Nanobody variants against a Deinococcus PqqD family protein

Target, a PqqD family protein from Deinococcus (possibly a single domain of it): MWEAHPEVLVTDLGDELVLMHTGSSQMFQLNGSGRVVWQALPATTRQIASTLTGAFEVEDSQAERDADTLLADLEAKNLIQRR

Starting nanobody (VHH, 126 residues): EVQLVESGGGLVQPGGSLRLSCAASGRTDSIDIMAWYRQAPGKGRELVAGILRDGRTFYADSVKGRFTISRDNAKNTLYLQMNSLRPEDTAVYYCAAGLNALLSAPGLARIEFPYWGQGTLVTVSS

Co-folded model of the target and the binder:
Amino acid sequence: MWEAHPEVLVTDLGDELVLMHTGSSQMFQLNGSGRVVWQALPATTRQIASTLTGAFEVEDSQAERDADTLLADLEAKNLIQRR
Amino acid sequence: EVQLVESGGGLVQPGGSLRLSCAASGRTDSIDIMAWYRQAPGKGRELVAGILRDGRTFYADSVKGRFTISRDNAKNTLYLQMNSLRPEDTAVYYCAAGLNALLSAPGLARIEFPYWGQGTLVTVSS
């Protein structure tokens, strides 16, 4: 189960999110599929893949790869954590 | 290739107002985002406010409703109107500029600020 990191400050711009990790002062932007995934948190990897398939025209296998890639990137940047 | 110069800092009483300016020069046509950061003594830098090329703005929760970021594209100048100032707003304020477009690619895009001004000191004290 993935959840947002508690040190992340989120600013919702409507069609995208601006995320700031308060410890590093690094800022990130999530748009399109990334914003949809963030707003589904907390969620499992499987739920995130389903969210992508439900929101976009992608095959199940592509949605799983996209979910894995996005979650790995978010975790590496300390934007999400395991629950 | 981008130079940023802040001005407008100073000493002000609690409840007062200041307007900071940041003049940008050089290759300013590629700037996609500008922001104000601040750093209090002994603390890390924190985001205060930002503005995108298309005019959308965002603010740290601690300043929302009191500070207003704006930009004069003709003068390449960023402003921060600071109202209802508090002692905890005391800091060196930095102007920052980024050339990275916010991307529409799936997932995450990092927002980077390669250009920074020298800072302008704001002191809020009675």

The site has a strand surface, including target Thr11, Val18, Met20 and Met27 to Leu30, and a helical part where target Leu70 and Leu74 lie beside charged Asp73 and Lys77. Target Leu13, Glu16 and Asn31 sit in loops. The starting nanobody pairs its CDR3 backbone with target Met27 and Gln29, while CDR2 and the framework cover the neighbouring strands.

All structures and binding outcomes here are computed predictions, with no measured affinity behind them. Numbering runs sequentially along each chain and follows no antibody scheme. Each candidate is compared with the parent sequence, meaning the best design so far.

1. N100L and L108I, both in CDR3, give a candidate predicted to bind better. Binder Asn100 has no steady contact, whereas Leu100 rests against target Gln29. Ile108 stays in the largely hydrophobic patch around target Phe28, Leu30 and Leu74, trading Leu79 for Leu70. Either the added packing or the differently branched side chain could be responsible. Both mutations pass into the parent sequence.

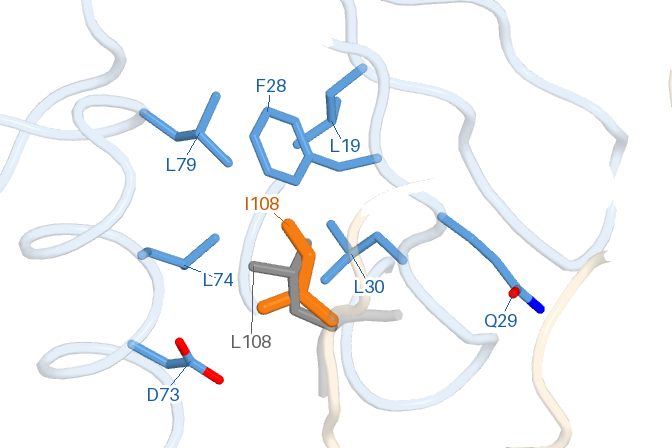
L108I near target Phe28, Leu30, Leu74 and Leu79, with the old side chain in gray, the new one in orange and target residues in blue. Here and below, any dashes link polar atoms that lie close in one sampled model; the description keeps to bonds found in a majority of the models.

2. With P106G and R110E in CDR3, predicted binding is about the same. Binder Pro106 lies against target Ser33, Leu52 and Asp66, while glycine only grazes the surface. Glu110 keeps arginine's packing against target Gln26 and Phe28 and adds a hydrogen bond to Gln26. Both positions may be tolerant, or a loss and a gain may cancel. The parent sequence stays.

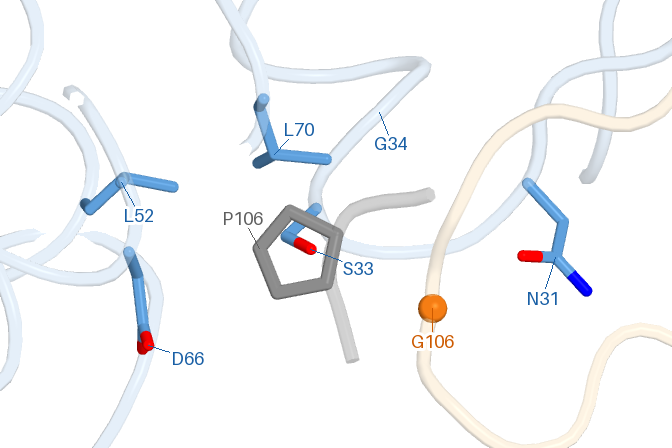
P106G with target Asn31, Ser33, Leu52 and Asp66.

3. R56K in CDR2, together with P106L, I108D and A109G in CDR3, is predicted to bind far worse. No reliable complex emerges, so only the old contacts offer clues. Binder Ile108 sits among target Phe28, Leu30, Leu70 and Leu74, where burying an aspartate's charge should be costly. Gly109 might also loosen the backbone paired with target Gln29, and the other mutations alter residues touching target Leu13 and Ser33. None can be singled out, and none is kept.

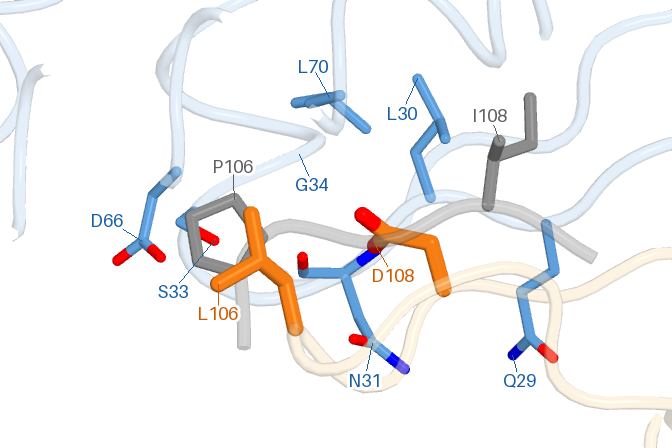
I108D and P106L with target Leu30, Ser33, Asp66 and Leu70.

4. A109Y alone leaves predicted binding essentially unchanged. This CDR3 residue bonds to target Gln29 backbone to backbone, which tyrosine does just as alanine does. Nearby, binder Leu103 moves from target Asn31 to Asp73 and Lys77, an exchange with no evident net benefit. The parent sequence retains alanine.

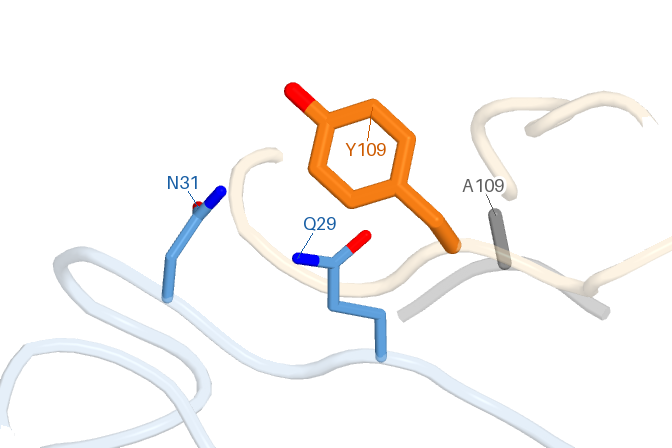
A109Y beside target Gln29 and Asn31.

5. The CDR3 pair A105V and I111L is predicted to bind worse. Val105 packs against target Thr69, Leu70 and Asp73 in place of alanine's backbone hydrogen bond to Asn31. Leu111 still bonds to and touches target Met27, but lacks isoleucine's contacts with Phe28 and Gln29. Beta-branched isoleucine generally suits an extended strand, so losing it is a plausible cause, though Val105 may contribute. Both are dropped.

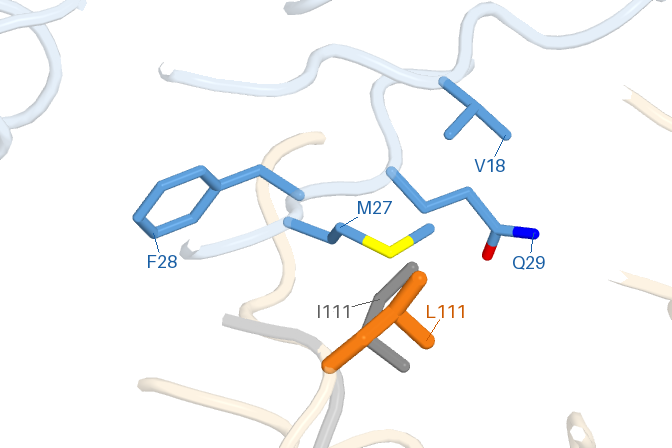
I111L with target Val18, Met27, Phe28 and Gln29.

6. D54G and R56N in CDR2, plus A105G and A109Y in CDR3, give a candidate predicted to bind far better. Asn56 keeps arginine's contact with target Leu13 and adds a hydrogen bond to Glu16. Position 54 has no steady contact before or after, and Gly105 gives up the bond to target Asn31. Binder Leu103 now lies against target Phe28 and Lys77, and binder Ser104 hydrogen bonds to target Asp73. The glycines may let the loops settle more comfortably. Since A109Y is neutral alone, the gain probably involves the other mutations or the combination. All four join the parent sequence.

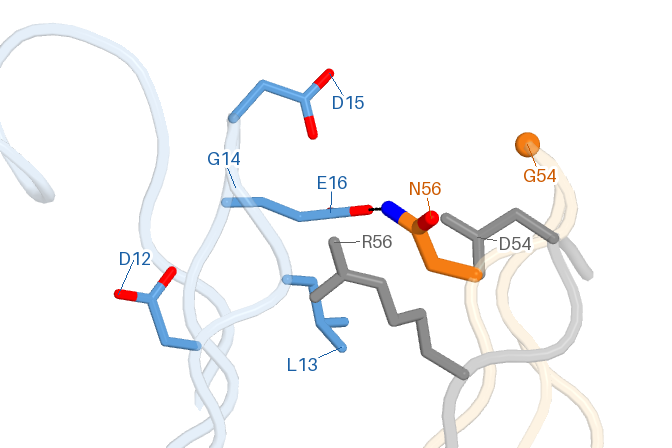
R56N and D54G near target Leu13, Asp15 and Glu16.

7. Combining F58P in CDR2 with Y109R in CDR3 makes predicted binding worse. Binder Phe58 covers target Thr11, Val18 and Met27, while proline reaches only Met20 in a shifted pose. Arg109 preserves the backbone bond to target Gln29, but binder Asn56 loses its bond to target Glu16. Proline removes both an aromatic surface and a backbone NH, which could explain the decline, although the effect of Arg109 cannot be separated. Neither is retained.

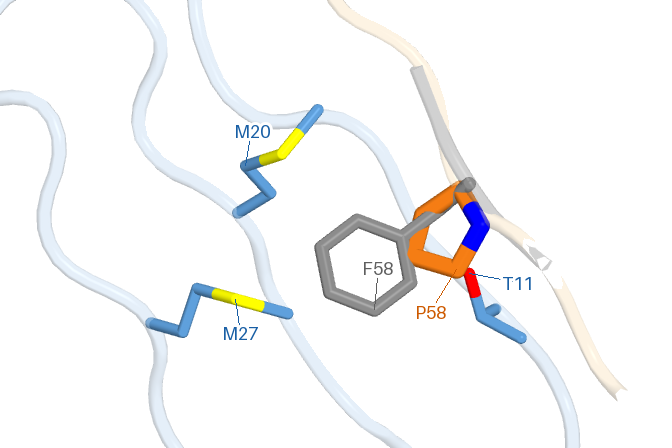
F58P with target Thr11, Met20 and Met27.

8. A candidate carrying N56Y in CDR2 and I111Q in CDR3 is predicted to bind far worse, and it cannot be placed on the target with confidence. Tyrosine replaces the small amide that bonds to target Glu16. Glutamine puts a polar group where isoleucine lies across target Met27, Phe28 and Gln29. A cost at 111 would agree with candidate 5, but neither candidate isolates it. The parent sequence stands.

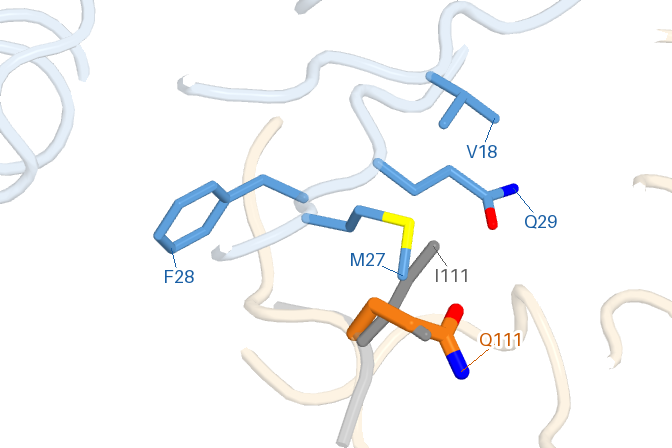
I111Q with target Val18, Met27, Phe28 and Gln29.

9. D29S in CDR1 makes no appreciable difference to predicted binding. Neither aspartate nor serine at this binder position has a steady contact with the target, so the charge probably matters little to the interface. The mutation is not carried forward.

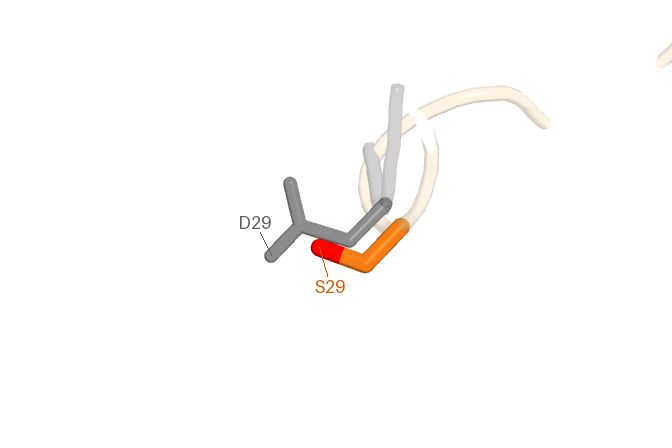
D29S in the binder, with no target residue close enough to draw.

10. I108M is predicted to bind about as well as the parent sequence. In this CDR3 position, both side chains touch target Leu30, Leu70 and Leu74, and methionine trades Gly34 for Asp73. The patch appears to accept a flexible hydrophobic residue of similar size as readily as a branched one. Isoleucine stays.

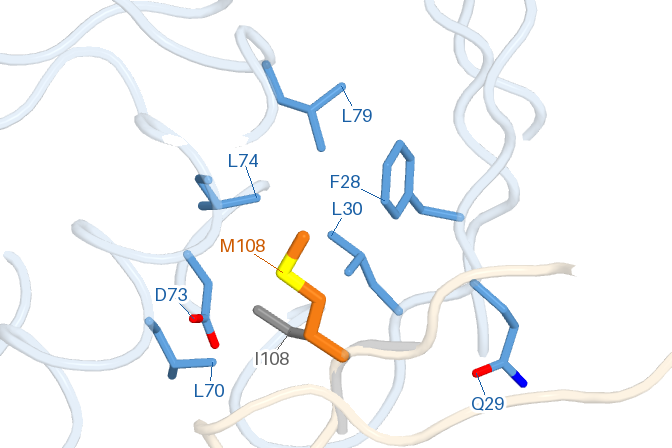
I108M among target Leu30, Leu70, Asp73 and Leu74.

11. For L100N with Y109F, both in CDR3, the prediction is far worse binding, with no dependable pose. Returning to asparagine removes the leucine that rests on target Gln29, while phenylalanine removes the hydroxyl from the residue paired with that glutamine's backbone. Favouring Leu100 would fit candidate 1. However, the starting design forms a modelled interface with Asn100, so that mutation may not be the whole explanation. Both are set aside.

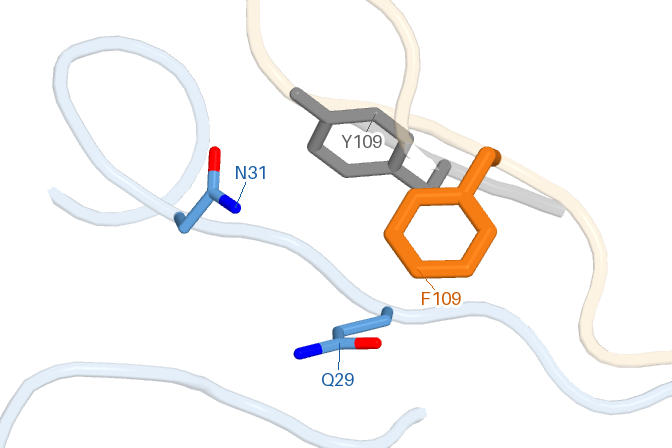
Y109F beside target Gln29 and Asn31.

12. F58W in CDR2 and R110M in CDR3 are together predicted to bind far worse. Tryptophan keeps target Met27 but touches Met20 instead of Thr11 and Val18, suggesting that the larger ring cannot sit where phenylalanine does. Met110 still lies against target Phe28 and removes a positive charge near target Lys77, which looks harmless or even helpful. The contacts therefore point toward position 58, without proving it or accounting for so large a drop. The parent sequence is unchanged.

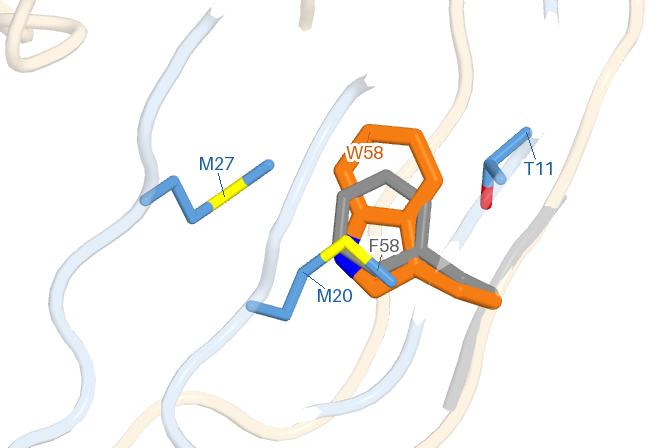
F58W with target Thr11, Met20 and Met27.

13. With I108W and F113G in CDR3, the nanobody is predicted to bind far worse and has no trustworthy placement. Tryptophan may be too bulky for the space that isoleucine fills between target Leu30, Gly34, Leu70 and Leu74. Binder Phe113 only brushes target Met27, but glycine there could deprive the loop of internal support. Neither mutation is kept.

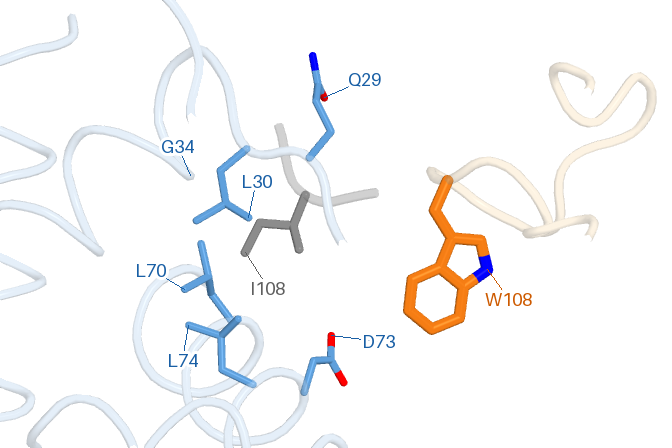
I108W with target Leu30, Gly34, Leu70 and Leu74.

14. T57L in CDR2 plus L103N in CDR3 is predicted to bind worse. Position 57 is marginal either way, skimming target Leu13 before and Thr11 after. Binder Leu103 lies against target Phe28 and Lys77, whereas asparagine finds no steady partner, and the bonds from binder Ser104 and Asn56 to target Asp73 and Glu16 disappear. Leucine suits an aromatic ring and the hydrocarbon stem of lysine, so its loss seems the likelier cause. The parent sequence stays.

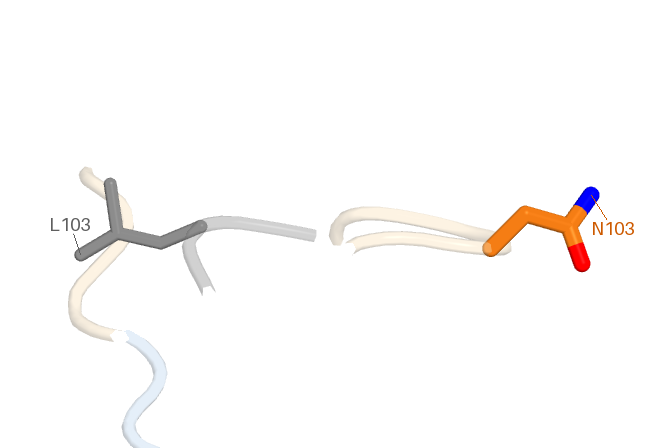
L103N in the binder, with no target residue near enough to show.

15. Y109L on its own is predicted to bind far worse. The backbone bond from this CDR3 residue to target Gln29 survives, yet the pose moves: binder Asn56 leaves target Leu13 and Glu16, and binder Phe58 leaves target Val18. The local contacts do not explain this. Alanine and tyrosine perform alike in candidate 4, so a simple need for an aromatic ring does not explain it either. Tyrosine is retained.

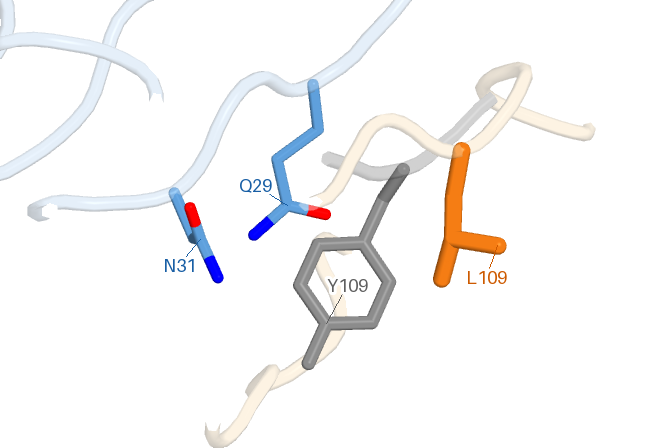
Y109L beside target Gln29 and Asn31.

16. S104Y and G107Q, both in CDR3, yield far worse predicted binding. Serine touches and hydrogen bonds to target Asp73, while tyrosine merely grazes Asn31. Gln107 keeps glycine's backbone pairing with target Asn31 and even adds a bond there, but the nanobody repositions and its Leu103 loses target Phe28 and Lys77. This stretch may need a small residue at one or both positions. Neither mutation is adopted.

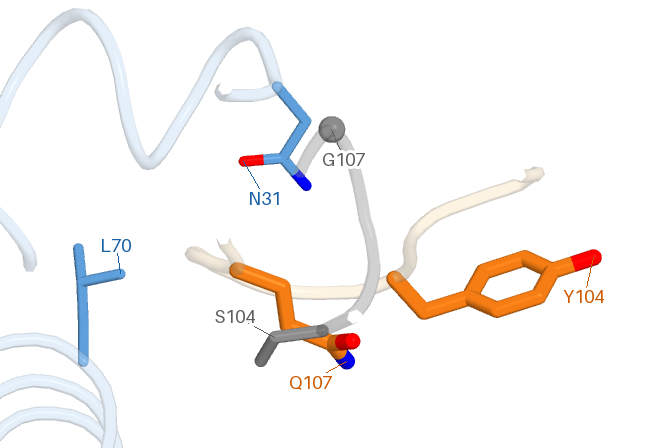
G107Q and S104Y with target Asn31 and Leu70.

17. A101I in CDR3 is predicted to bind far better. Neither side chain has a steady target contact, so the effect appears indirect. Binder Leu103 trades target Phe28 for Asp73, and the backbones of binder Ser104 and Gly105 gain hydrogen bonds to that aspartate, while binder Pro106 loses its bond to target Ser33. Isoleucine may brace the loop in a shape that fits the helix, though that is an inference. The mutation enters the parent sequence.

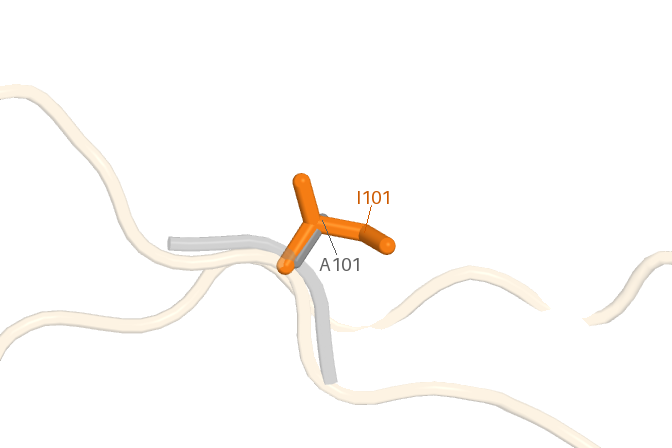
A101I in the binder, with no target residue close enough to draw.

Candidate 17 is the best overall and is predicted to bind far better than the start. It carries D54G, R56N, N100L, A101I, A105G, L108I and A109Y.

Final sequence: EVQLVESGGGLVQPGGSLRLSCAASGRTDSIDIMAWYRQAPGKGRELVAGILRGGNTFYADSVKGRFTISRDNAKNTLYLQMNSLRPEDTAVYYCAAGLLILLSGPGIYRIEFPYWGQGTLVTVSS

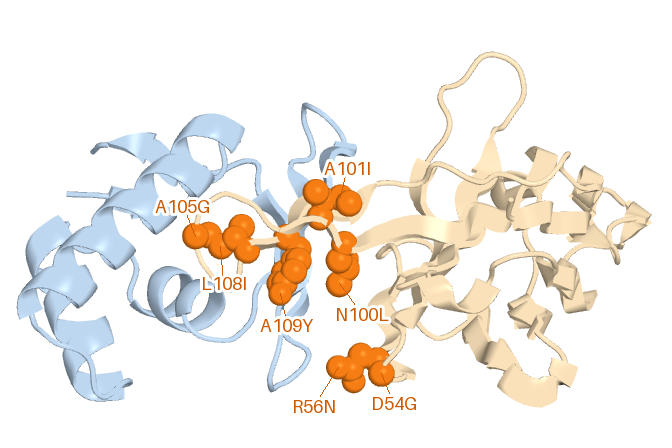
The whole final complex, with the target in pale blue, the binder in pale orange and side chains that differ from the start as orange spheres.

Against this target, the predictions favour a CDR3 that runs along the exposed strand, with the backbones of binder Gly107, Tyr109 and Ile111 bonded to target Asn31, Gln29 and Met27. Around that pairing they favour medium-sized hydrophobic side chains: isoleucine or methionine at 108 for the target's leucine patch, isoleucine at 111, and leucine at 100 and 103. Toward target Asp73, the preferred loop has small Ser104 and Gly105, with Ile101 apparently helping indirectly. In CDR2, the preferred residues are Phe58 over target Thr11 and Val18, and Asn56 beside target Glu16.

The clearest thing to avoid is leucine at 109, which lowers predicted binding by itself. The predictions also disfavour candidates with aspartate or tryptophan at 108, leucine or glutamine at 111, asparagine at 100 or 103, proline or tryptophan at 58, or larger residues at 104 and 107. Each of those mutations comes with at least one other, so the individual preferences are less certain.